The target was a Reelin domain-containing protein: MISKLLVALVLCWGVQSFPDGAPIDTCVKERQNQPNHGQHRTQPISSLPYRVVASSMLFGPNTPITVTIEGAETFKGFFLQARSIDTDQWIGTWENAPNTTIHPECSSITHADPKEKLRAVLLWRAPPDAQGRVYFTGTVLKNYSTFWSNLIAEAPQDAAQLQILG

The starting antibody Fv, numbered sequentially along each chain: VH: QVQLQESGGGLVQPRGSLKLSCAASGFTSDNVMENWVRQAPGKGLEWVARITNILGDYATYYADSVRDRFTISRDDSQSMLYLQMNNLKTEDTGIYYCVRKELGQEPDYWGQGTTLTVSS VL: DIQLTQSPSSLAVSAGEKVTMNCKSSQNLLDGYKKFDPLAWYRQKPGQSPKLLIYWASVRASGVPDRFTGSGSGTDFTLTISSVQAEDLAVYYCKQSLKLPTFGGGTKLEIK

Computed backbone of the complex, before any changes:
């Protein structure tokens, strides 16, 4: 009886979820921002029940940008990374927020608990000696089997000229 | 199945012009950064040019060796990348690869290459 | 411009031997953090396009055998092939992407 339960638990560990946030190696895996959930696959973008919205995509030195995840359904997790639009390199830093973990090595922020959330408000800060354009990419997880990867945050039309998103 | 196919290479005299094309298929979106990389005969790889997507206002970047002579452009409605090459020099001779990378991902994809020969 | 210098320019080994090749950057590739340098390794087999092997100095791309190992940081980087196979006949290039990309001159590997 116990050995069958142990085998089942071991098989489930092969498909990892990250209740305390995505580990740092998520930054560098080939399919970045995608959880290793075994046979489960990212959902079609057309089914996304959330919005990921950045307050701006333009920055000067030390410019703060707010990134908000919200929608009509709860989500349990997320992983977001900031990248330069021009070079696709990691850029800037995240400020601490309740129940989040920061990976400064790759300009990333993730959830720190498995609780259901309706909204996350995250603050990114541009480098002190740079100006340019930034985008935010990542994953939002409704639960272990249901997630949307390779998301790109929307920006306001007046700040980003992103009419193709409207 | 991701595919990139260059075309338009050939033999051109010095100071001539030629336009290279690269057709892409199998990608899921236009959220890509595109590059041209060349390789002279018997030599190494040289990055030539880059173009961003709509989020970057299609900003372009060039190696110093080609600045003001080459123009990179893209047409997302047709999934095409172009390289207009003017005032060609013999040192521009080589194989030209188109290289495409999805934003936020690390792997890039390379075409088969098209050969440009600049000879008097 | 960041210059990458690869060494040796060529080498020949027997199948099964260990191979080490180096890439030296003219500038420090660290961006203030020491874990992930924007350095990649490519393999170009004869008559083929380059294929990505290693990125972020040490992370293997999907489908790349574990005999390929990238290491190093800052200015000095190494690609190691632990047991060379006949299919590893190729030229190997390093590339930096800290700024506009540049490639090393290549290391040609021949199998006896």
């Amino acid at each position: 009886m116990i050995s069958k339960l142990l085998v089942a638990l071991v098989l489930c560990w092969g498909v990892q979820s990250f209740p305390d946030g995505a580990p740092i190696d998520t930054c560098v895996k080939e399919r970045q921002n995608q959880p290793n959930h075994g046979q489960h696959r990212t959902q079609p973008i057309s089914s996304l029940p959330y919005r990921v919205v950045a307050s701006s995509m333009l920055f000067g030195p030390n410019t703060p940008i707010t990134v908000t995840i919200e929608g009509a359904e709860t989500f349990k997790g997320f992983f977001l990374q900031a990248r330069s639009i021009d070079t696709d390199q990691w850029i800037g830093t995240w400020e601490n927020a309740p129940n989040t973990t920061i990976h400064p090595e790759c300009s990333s922020i993730t959830h720190a608990d498995p609780k259901e959330k309706l909204r996350a408000v995250l603050l990114w800060r541009a480098p002190p000696d740079a100006q340019g354009r930034v985008y935010f990419t990542g994953t939002v997880l409704k639960n272990y089997s249901t997630f949307w990867s390779n998301l790109i945050a929307e920006a306001p039309q007046d700040a980003a000229q992103l009419q193709i998103l409207g | 199945q991701v595919q990139l196919q260059e075309s338009g290479g050939g033999l051109v005299q010095p100071r001539g012009s030629l336009k290279l094309s690269c057709a892409a298929s199998g990608f899921t979106s236009d959220n890509v950064m595109e590059n041209w990389v060349r390789q002279a005969p018997g030599k190494g790889l040289e990055w030539v040019a880059r173009i961003t997507n709509i989020l970057g206002d299609y900003a372009t970047y060039y190696a110093d060796s080609v600045r003001d002579r080459f123009t990179i452009s893209r047409d997302d409605s047709q999934s095409m990348l172009y390289l207009q090459m003017n005032n060609l020099k013999t040192e521009d001779t080589g194989i030209y690869y188109c290289v495409r990378k999805e934003l936020g991902q690390e792997p890039d994809y390379w075409g088969q290459g098209t050969t440009l020969t600049v000879s008097s | 411009d960041i210059q990458l210098t690869q060494s040796p320019s060529s080498l020949a080994v027997s199948a099964g031997e260990k191979v080490t090749m180096n890439c030296k950057s003219s500038q420090n590739l660290l961006d203030g953090y020491k874990k992930f340098d924007p350095l990649a390794w490519y393999r170009q087999k004869p008559g083929q396009s380059p294929k990505l092997l290693i990125y972020w100095a040490s992370v293997r791309a999907s489908g790349v055998p574990d005999r390929f190992t990238g290491s190093g940081s800052g200015t000095d980087f190494t690609l190691t092939i632990s047991s060379v196979q006949a299919e590893d006949l190729a030229v190997y290039y390093c590339k930096q992407s800290l700024k506009l990309p540049t490639f090393g001159g290549g290391t040609k590997l021949e199998i006896k």

All structures and binding effects described here were computed, not observed.

## Variant 1

The heavy chain received glutamine in place of Asn31, isoleucine in place of Thr52, tyrosine in place of Leu55 and aspartate in place of Gly104. On the target, the first three originals touched Ile152, Ile85/Asp86 and Met57/Ile85, respectively; the glycine's backbone hydrogen-bonded to Asp88 and Tyr135.

With these replacements, the binder was predicted to hold the target far less firmly. No reliable pose emerged to explain why.

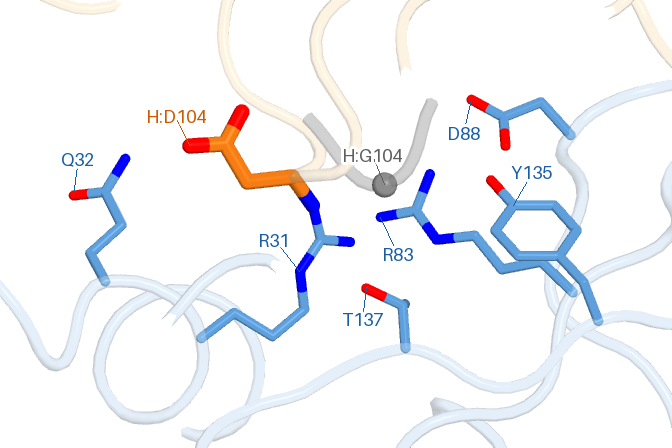
Aspartate in place of heavy Gly104 near target Asp88 and Tyr135, with the old residue gray, the new orange and the target blue. Only one of the repeated predictions is pictured each time, with dashes for its possible hydrogen bonds; only those that persist from model to model count as bonds in the text.

## Variant 2

Leucine went in place of heavy Thr52, which grazed target Ile85 and Asp86.

Predicted binding surpassed that of the starting antibody, and this became the working design. Leucine packed against target Ile85, probably suiting that nonpolar side chain better, and heavy Leu55 reached target Ile152.

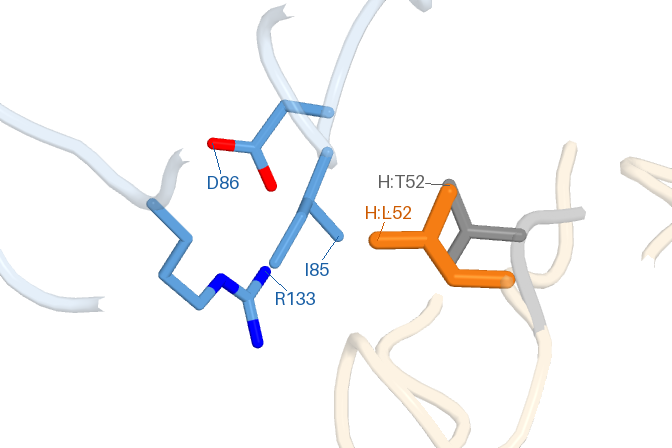
Leucine in place of heavy Thr52, near target Ile85 and Asp86.

## Variant 3

Phenylalanine went in place of heavy Arg50, serine in place of heavy Asp57 and tyrosine in place of light Leu98. The arginine had hydrogen-bonded to target Asp86's backbone; the others brushed target Arg133 and Thr87, respectively.

If these replacements were made, binding was likely to be poorer. Phenylalanine only skimmed target Asp86, so the lost hydrogen bond was a plausible cause.

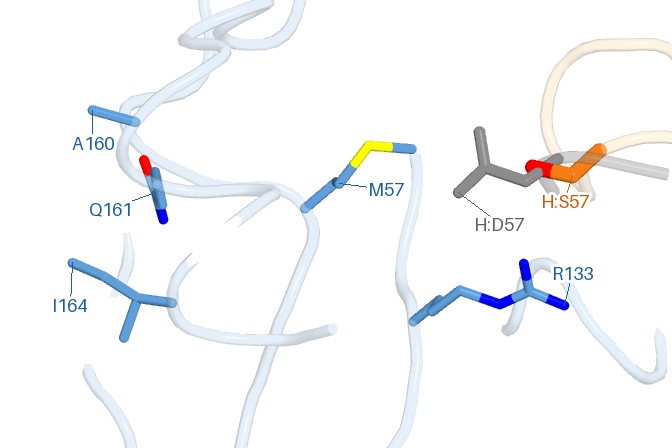
Serine in place of heavy Asp57, near target Arg133.

## Variant 4

This variant had phenylalanine in place of heavy Asn31, glutamate in place of heavy Leu52, threonine in place of heavy Glu106 and valine in place of light Tyr55. Only the leucine had made substantial contact, with target Ile85.

Modelled binding showed a large loss relative to the working design. No dependable pose resulted, though charge beside target Ile85 may have contributed.

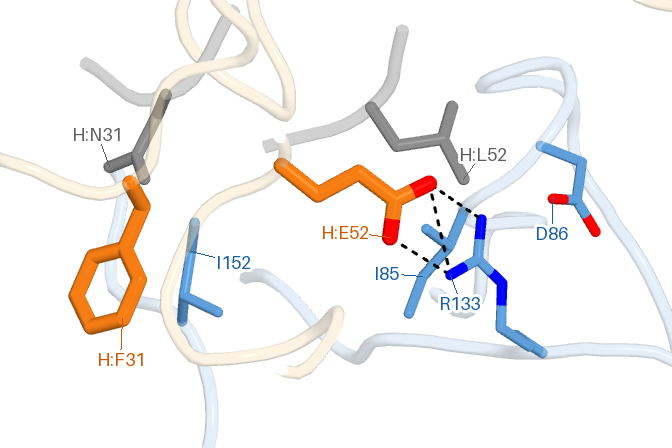
Glutamate in place of heavy Leu52 and phenylalanine in place of heavy Asn31, near target Ile85 and Ile152.

## Variant 5

Tyrosines went in place of heavy Leu55 and Glu102, and serine in place of light Trp56. On the target, the leucine had rested against Tyr135 and Ile152, the glutamate grazed Asp88, and the tryptophan covered Val28 and Trp90.

These replacements were predicted to render the binder far less potent. The pose shifted, serine made no lasting contact and light Phe36 left target Val28, suggesting that aromatic packing mattered there.

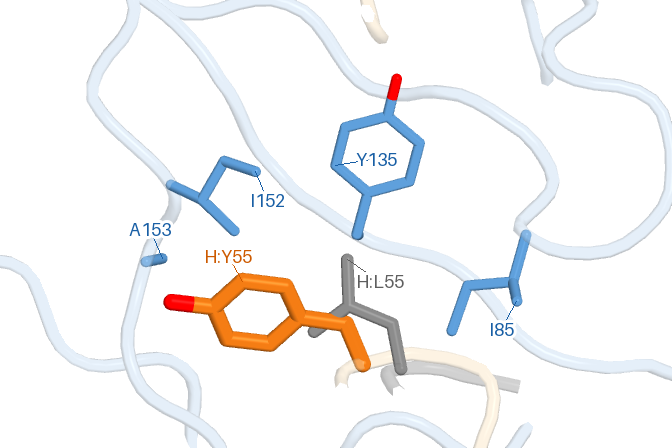
Tyrosine in place of heavy Leu55, near target Tyr135 and Ile152.

## Variant 6

Asparagine went in place of light Lys34, which lay against target Trp90 and hydrogen-bonded to its backbone.

The replacement had a roughly neutral influence on computed binding and was not kept. Asparagine retained the hydrogen bond without the packing, so lysine's length and charge seemed dispensable.

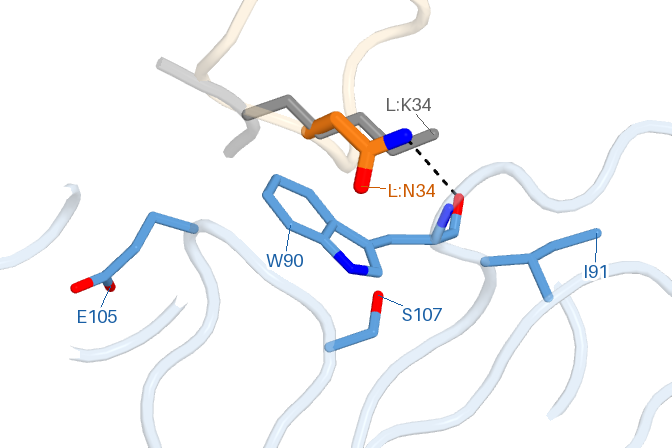
Asparagine in place of light Lys34, near target Trp90.

## Variant 7

Lysine went in place of heavy Gln105, which brushed target Glu30, Arg83 and Asp88. The light chain took aspartate in place of Tyr33, asparagine in place of Lys34 and threonine in place of Ser97, at positions touching target Pro104, Trp90 and Gln89, respectively.

With these replacements, the binder was predicted to hold the target more firmly, and all were carried forward. The light positions kept their partners, although asparagine lacked the hydrogen bond, and the new lysine made only glancing contacts. Nothing clearly explained the gain.

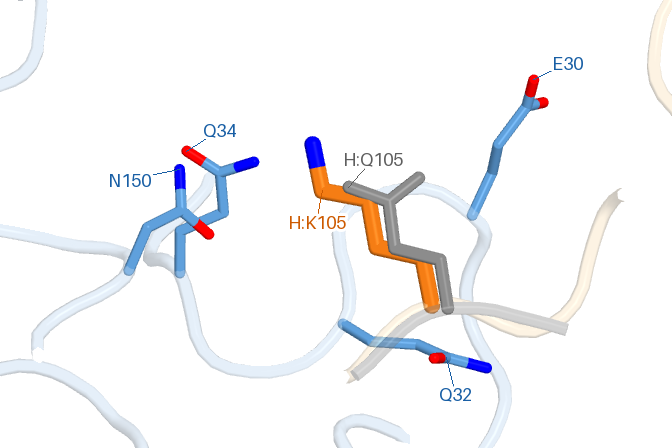
Lysine in place of heavy Gln105, near target Glu30, Gln32 and Asn150.

## Variant 8

The heavy chain took proline in place of Leu55, which contacted target Tyr135 and Ile152, and threonine in place of Lys101, salt-bridged to target Asp88. The light chain took tryptophan in place of Asp33, against target Pro104, and aspartate in place of Tyr55, loosely beside target Glu30.

Predicted binding trailed far behind that of the working design. No trustworthy pose emerged; removing the salt bridge was one possible cause.

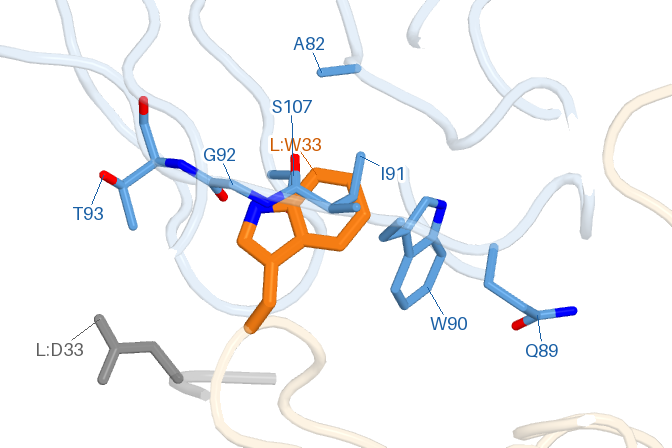
Tryptophan in place of light Asp33, overlaid on the earlier pose near target Gln89 and Trp90.

## Variant 9

Lysine went in place of heavy Arg50 and proline in place of heavy Gly56, which hydrogen-bonded to target Asp86 and Arg133, respectively. Tyrosine went in place of heavy Glu102 and threonine in place of light Pro38, which grazed target Asp88 and Gln89.

If these replacements were made, binding was likely to be much poorer. Lysine preserved its hydrogen bond, but proline instead met target Gln157, the pose moved, and packing against target Asp86, Thr87 and Ile152 diminished. Proline may have distorted its loop.

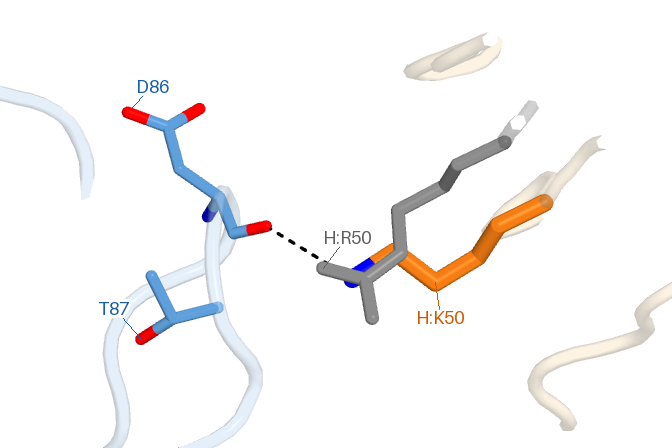
Lysine in place of heavy Arg50, near target Asp86 and Thr87.

## Variant 10

The heavy chain took glutamate in place of Gly56, hydrogen-bonded to target Arg133, and arginine in place of the loosely engaged Lys105. The light chain took phenylalanine in place of Asn34 and isoleucine in place of Val59, which touched target Trp90 and Val28, respectively.

For binding, the computed result was a large loss. Without a credible pose, the cause remained unclear.

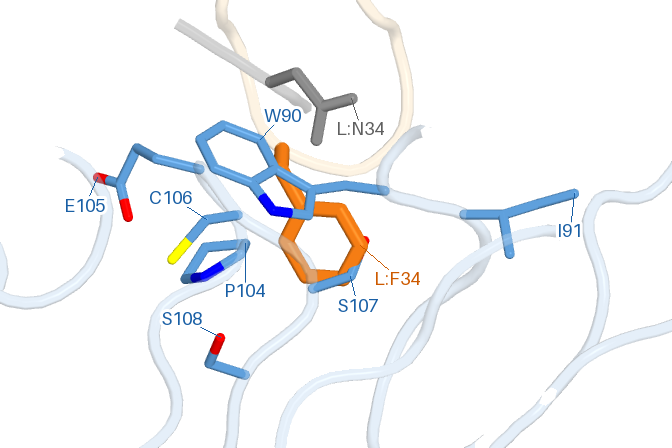
Phenylalanine in place of light Asn34, overlaid on the earlier pose near target Trp90.

## Variant 11

Tyrosine went in place of light Phe36, which nestled against target Ile24, Val28, Trp90 and Glu105.

The replacement was predicted to leave the binder about equally potent and was not adopted. The ring still covered target Val28 and Trp90, perhaps the more important partners.

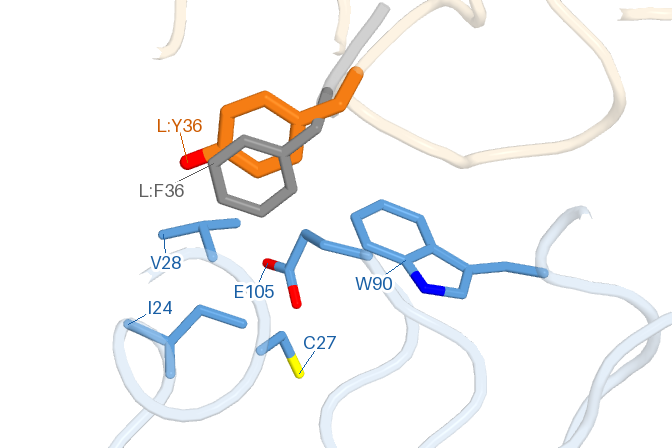
Tyrosine in place of light Phe36, near target Val28 and Trp90.

## Variant 12

Serines went in place of heavy Gly56 and Gly104, and isoleucine in place of the loosely engaged heavy Lys105. The first glycine's backbone had hydrogen-bonded to target Arg133, the second's to target Arg83, Asp88 and Tyr135.

These replacements strongly disfavored modelled binding. No reliable pose formed; even small side chains may have disturbed the glycines' close approach.

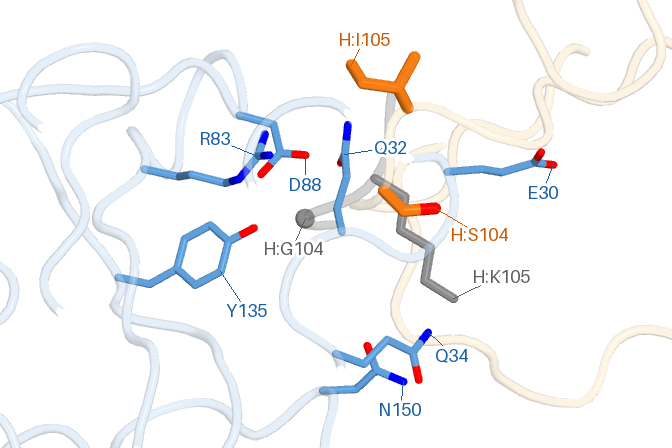
Serine in place of heavy Gly104 and isoleucine in place of heavy Lys105, overlaid on the earlier pose near target Arg83 and Asp88.

## Variant 13

Isoleucine went in place of heavy Ala59, valine in place of heavy Leu103 and aspartate in place of light Ser62. The originals skimmed target Arg133, Asp88/Tyr135 and Glu30, respectively.

With these replacements, the binder was predicted to hold the target less firmly. Valine packed against target Tyr135 and heavy Asp57 salt-bridged to target Arg133, but repulsion between the new aspartate and target Glu30 may have outweighed both.

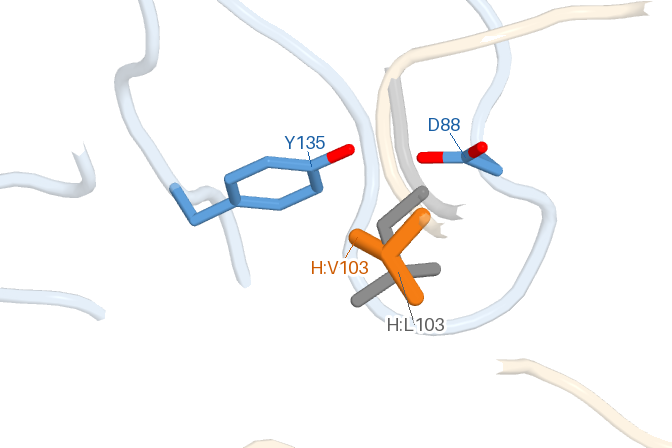
Valine in place of heavy Leu103, near target Asp88 and Tyr135.

## Variant 14

Valines went in place of heavy Leu52, which contacted target Ile85 and Asp86, and heavy Ala59, which grazed target Arg133. Serine went in place of heavy Tyr58, which had no stable partner.

Predicted binding surpassed that of the working design, and all three were kept. Heavy Val52 retained target Ile85, heavy Val59 packed against target Arg133 and Leu162, and heavy Ile54 settled onto target Ile85, Tyr135 and Ile152. Broader nonpolar contact probably outweighed heavy Gly56's lost hydrogen bond.

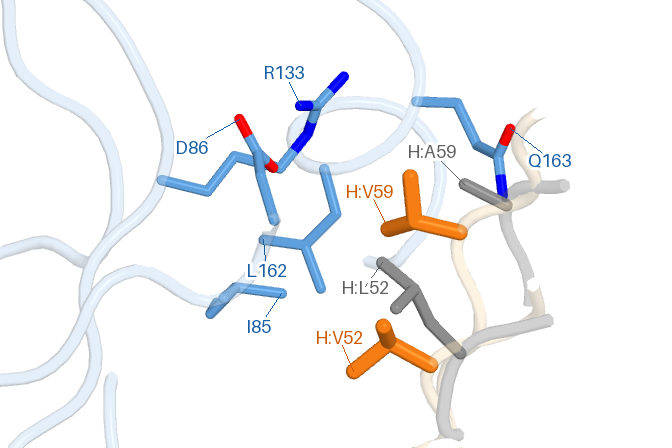
Valines in place of heavy Leu52 and Ala59, near target Ile85, Arg133 and Leu162.

## Variant 15

Glutamate went in place of heavy Gly104, hydrogen-bonded to target Arg83, Asp88 and Tyr135. Histidine went in place of light Phe36, against target Val28, Trp90 and Glu105, and serine in place of light Thr97, hydrogen-bonded to target Gln89.

These replacements disfavored predicted binding. Serine kept its bond. Glutamate bonded to target Thr137 but retained only the backbone bond to target Asp88, while histidine gained target Gln89 and lost Val28 and Glu105. Either exchange could have been costly.

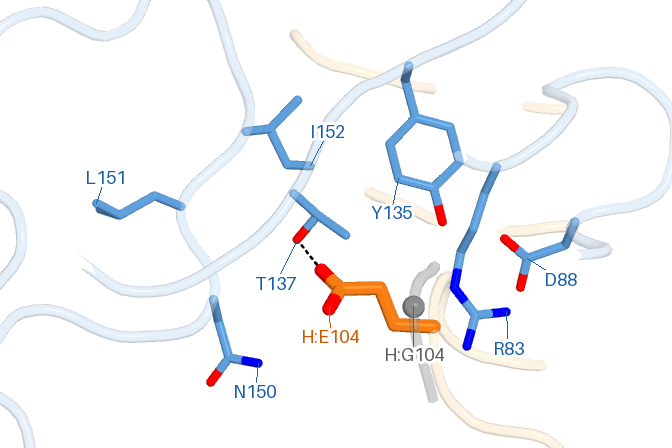
Glutamate in place of heavy Gly104, near target Arg83, Tyr135 and Thr137.

## Variant 16

Glutamine went in place of heavy Asn31, which rested against target Ile152.

If this replacement was made, binding was likely to be comparable, so the working design stood. The longer amide kept the same contact, suggesting that variant 1 had suffered from its other replacements.

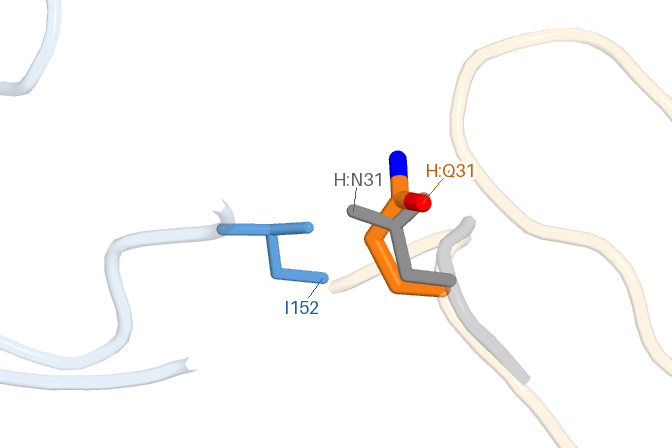
Glutamine in place of heavy Asn31, near target Ile152.

## Final design

Variant 14 was best overall, with far better predicted binding than the start: VH: QVQLQESGGGLVQPRGSLKLSCAASGFTSDNVMENWVRQAPGKGLEWVARIVNILGDSVTYYADSVRDRFTISRDDSQSMLYLQMNNLKTEDTGIYYCVRKELGKEPDYWGQGTTLTVSS VL: DIQLTQSPSSLAVSAGEKVTMNCKSSQNLLDGDNKFDPLAWYRQKPGQSPKLLIYWASVRASGVPDRFTGSGSGTDFTLTISSVQAEDLAVYYCKQTLKLPTFGGGTKLEIK

It carried heavy Val52, Ser58, Val59 and Lys105, and light Asp33, Asn34 and Thr97.

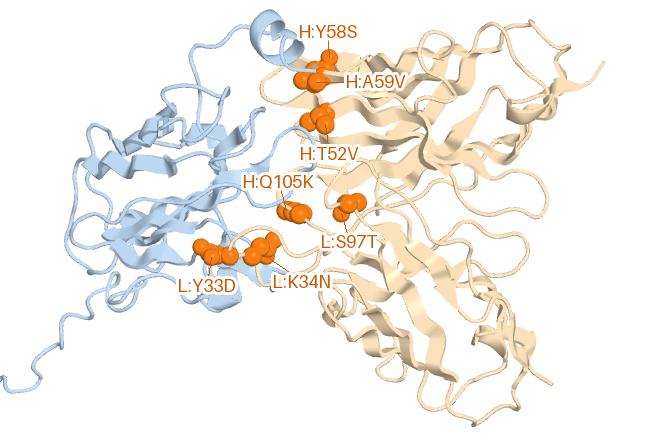
The final complex, with the target pale blue, the binder pale orange and changed side chains as orange spheres.

The predictions favored aliphatic side chains at heavy 52, 54, 55 and 59, covering target Ile85, Tyr135, Ile152 and Leu162, and aromatic rings at light 36 and 56 over target Val28 and Trp90. They also favored polar partners: heavy Arg50 and Tyr61 for target Asp86, heavy Lys101 for target Asp88, a small hydroxyl side chain at light 97 for target Gln89, and heavy Gly104's backbone for target Arg83, Asp88 and Tyr135.

They disfavored replacing heavy Gly56 or Gly104, removing light Trp56's ring, and placing acids at heavy 52 or light 62, although each warning came from combined replacements.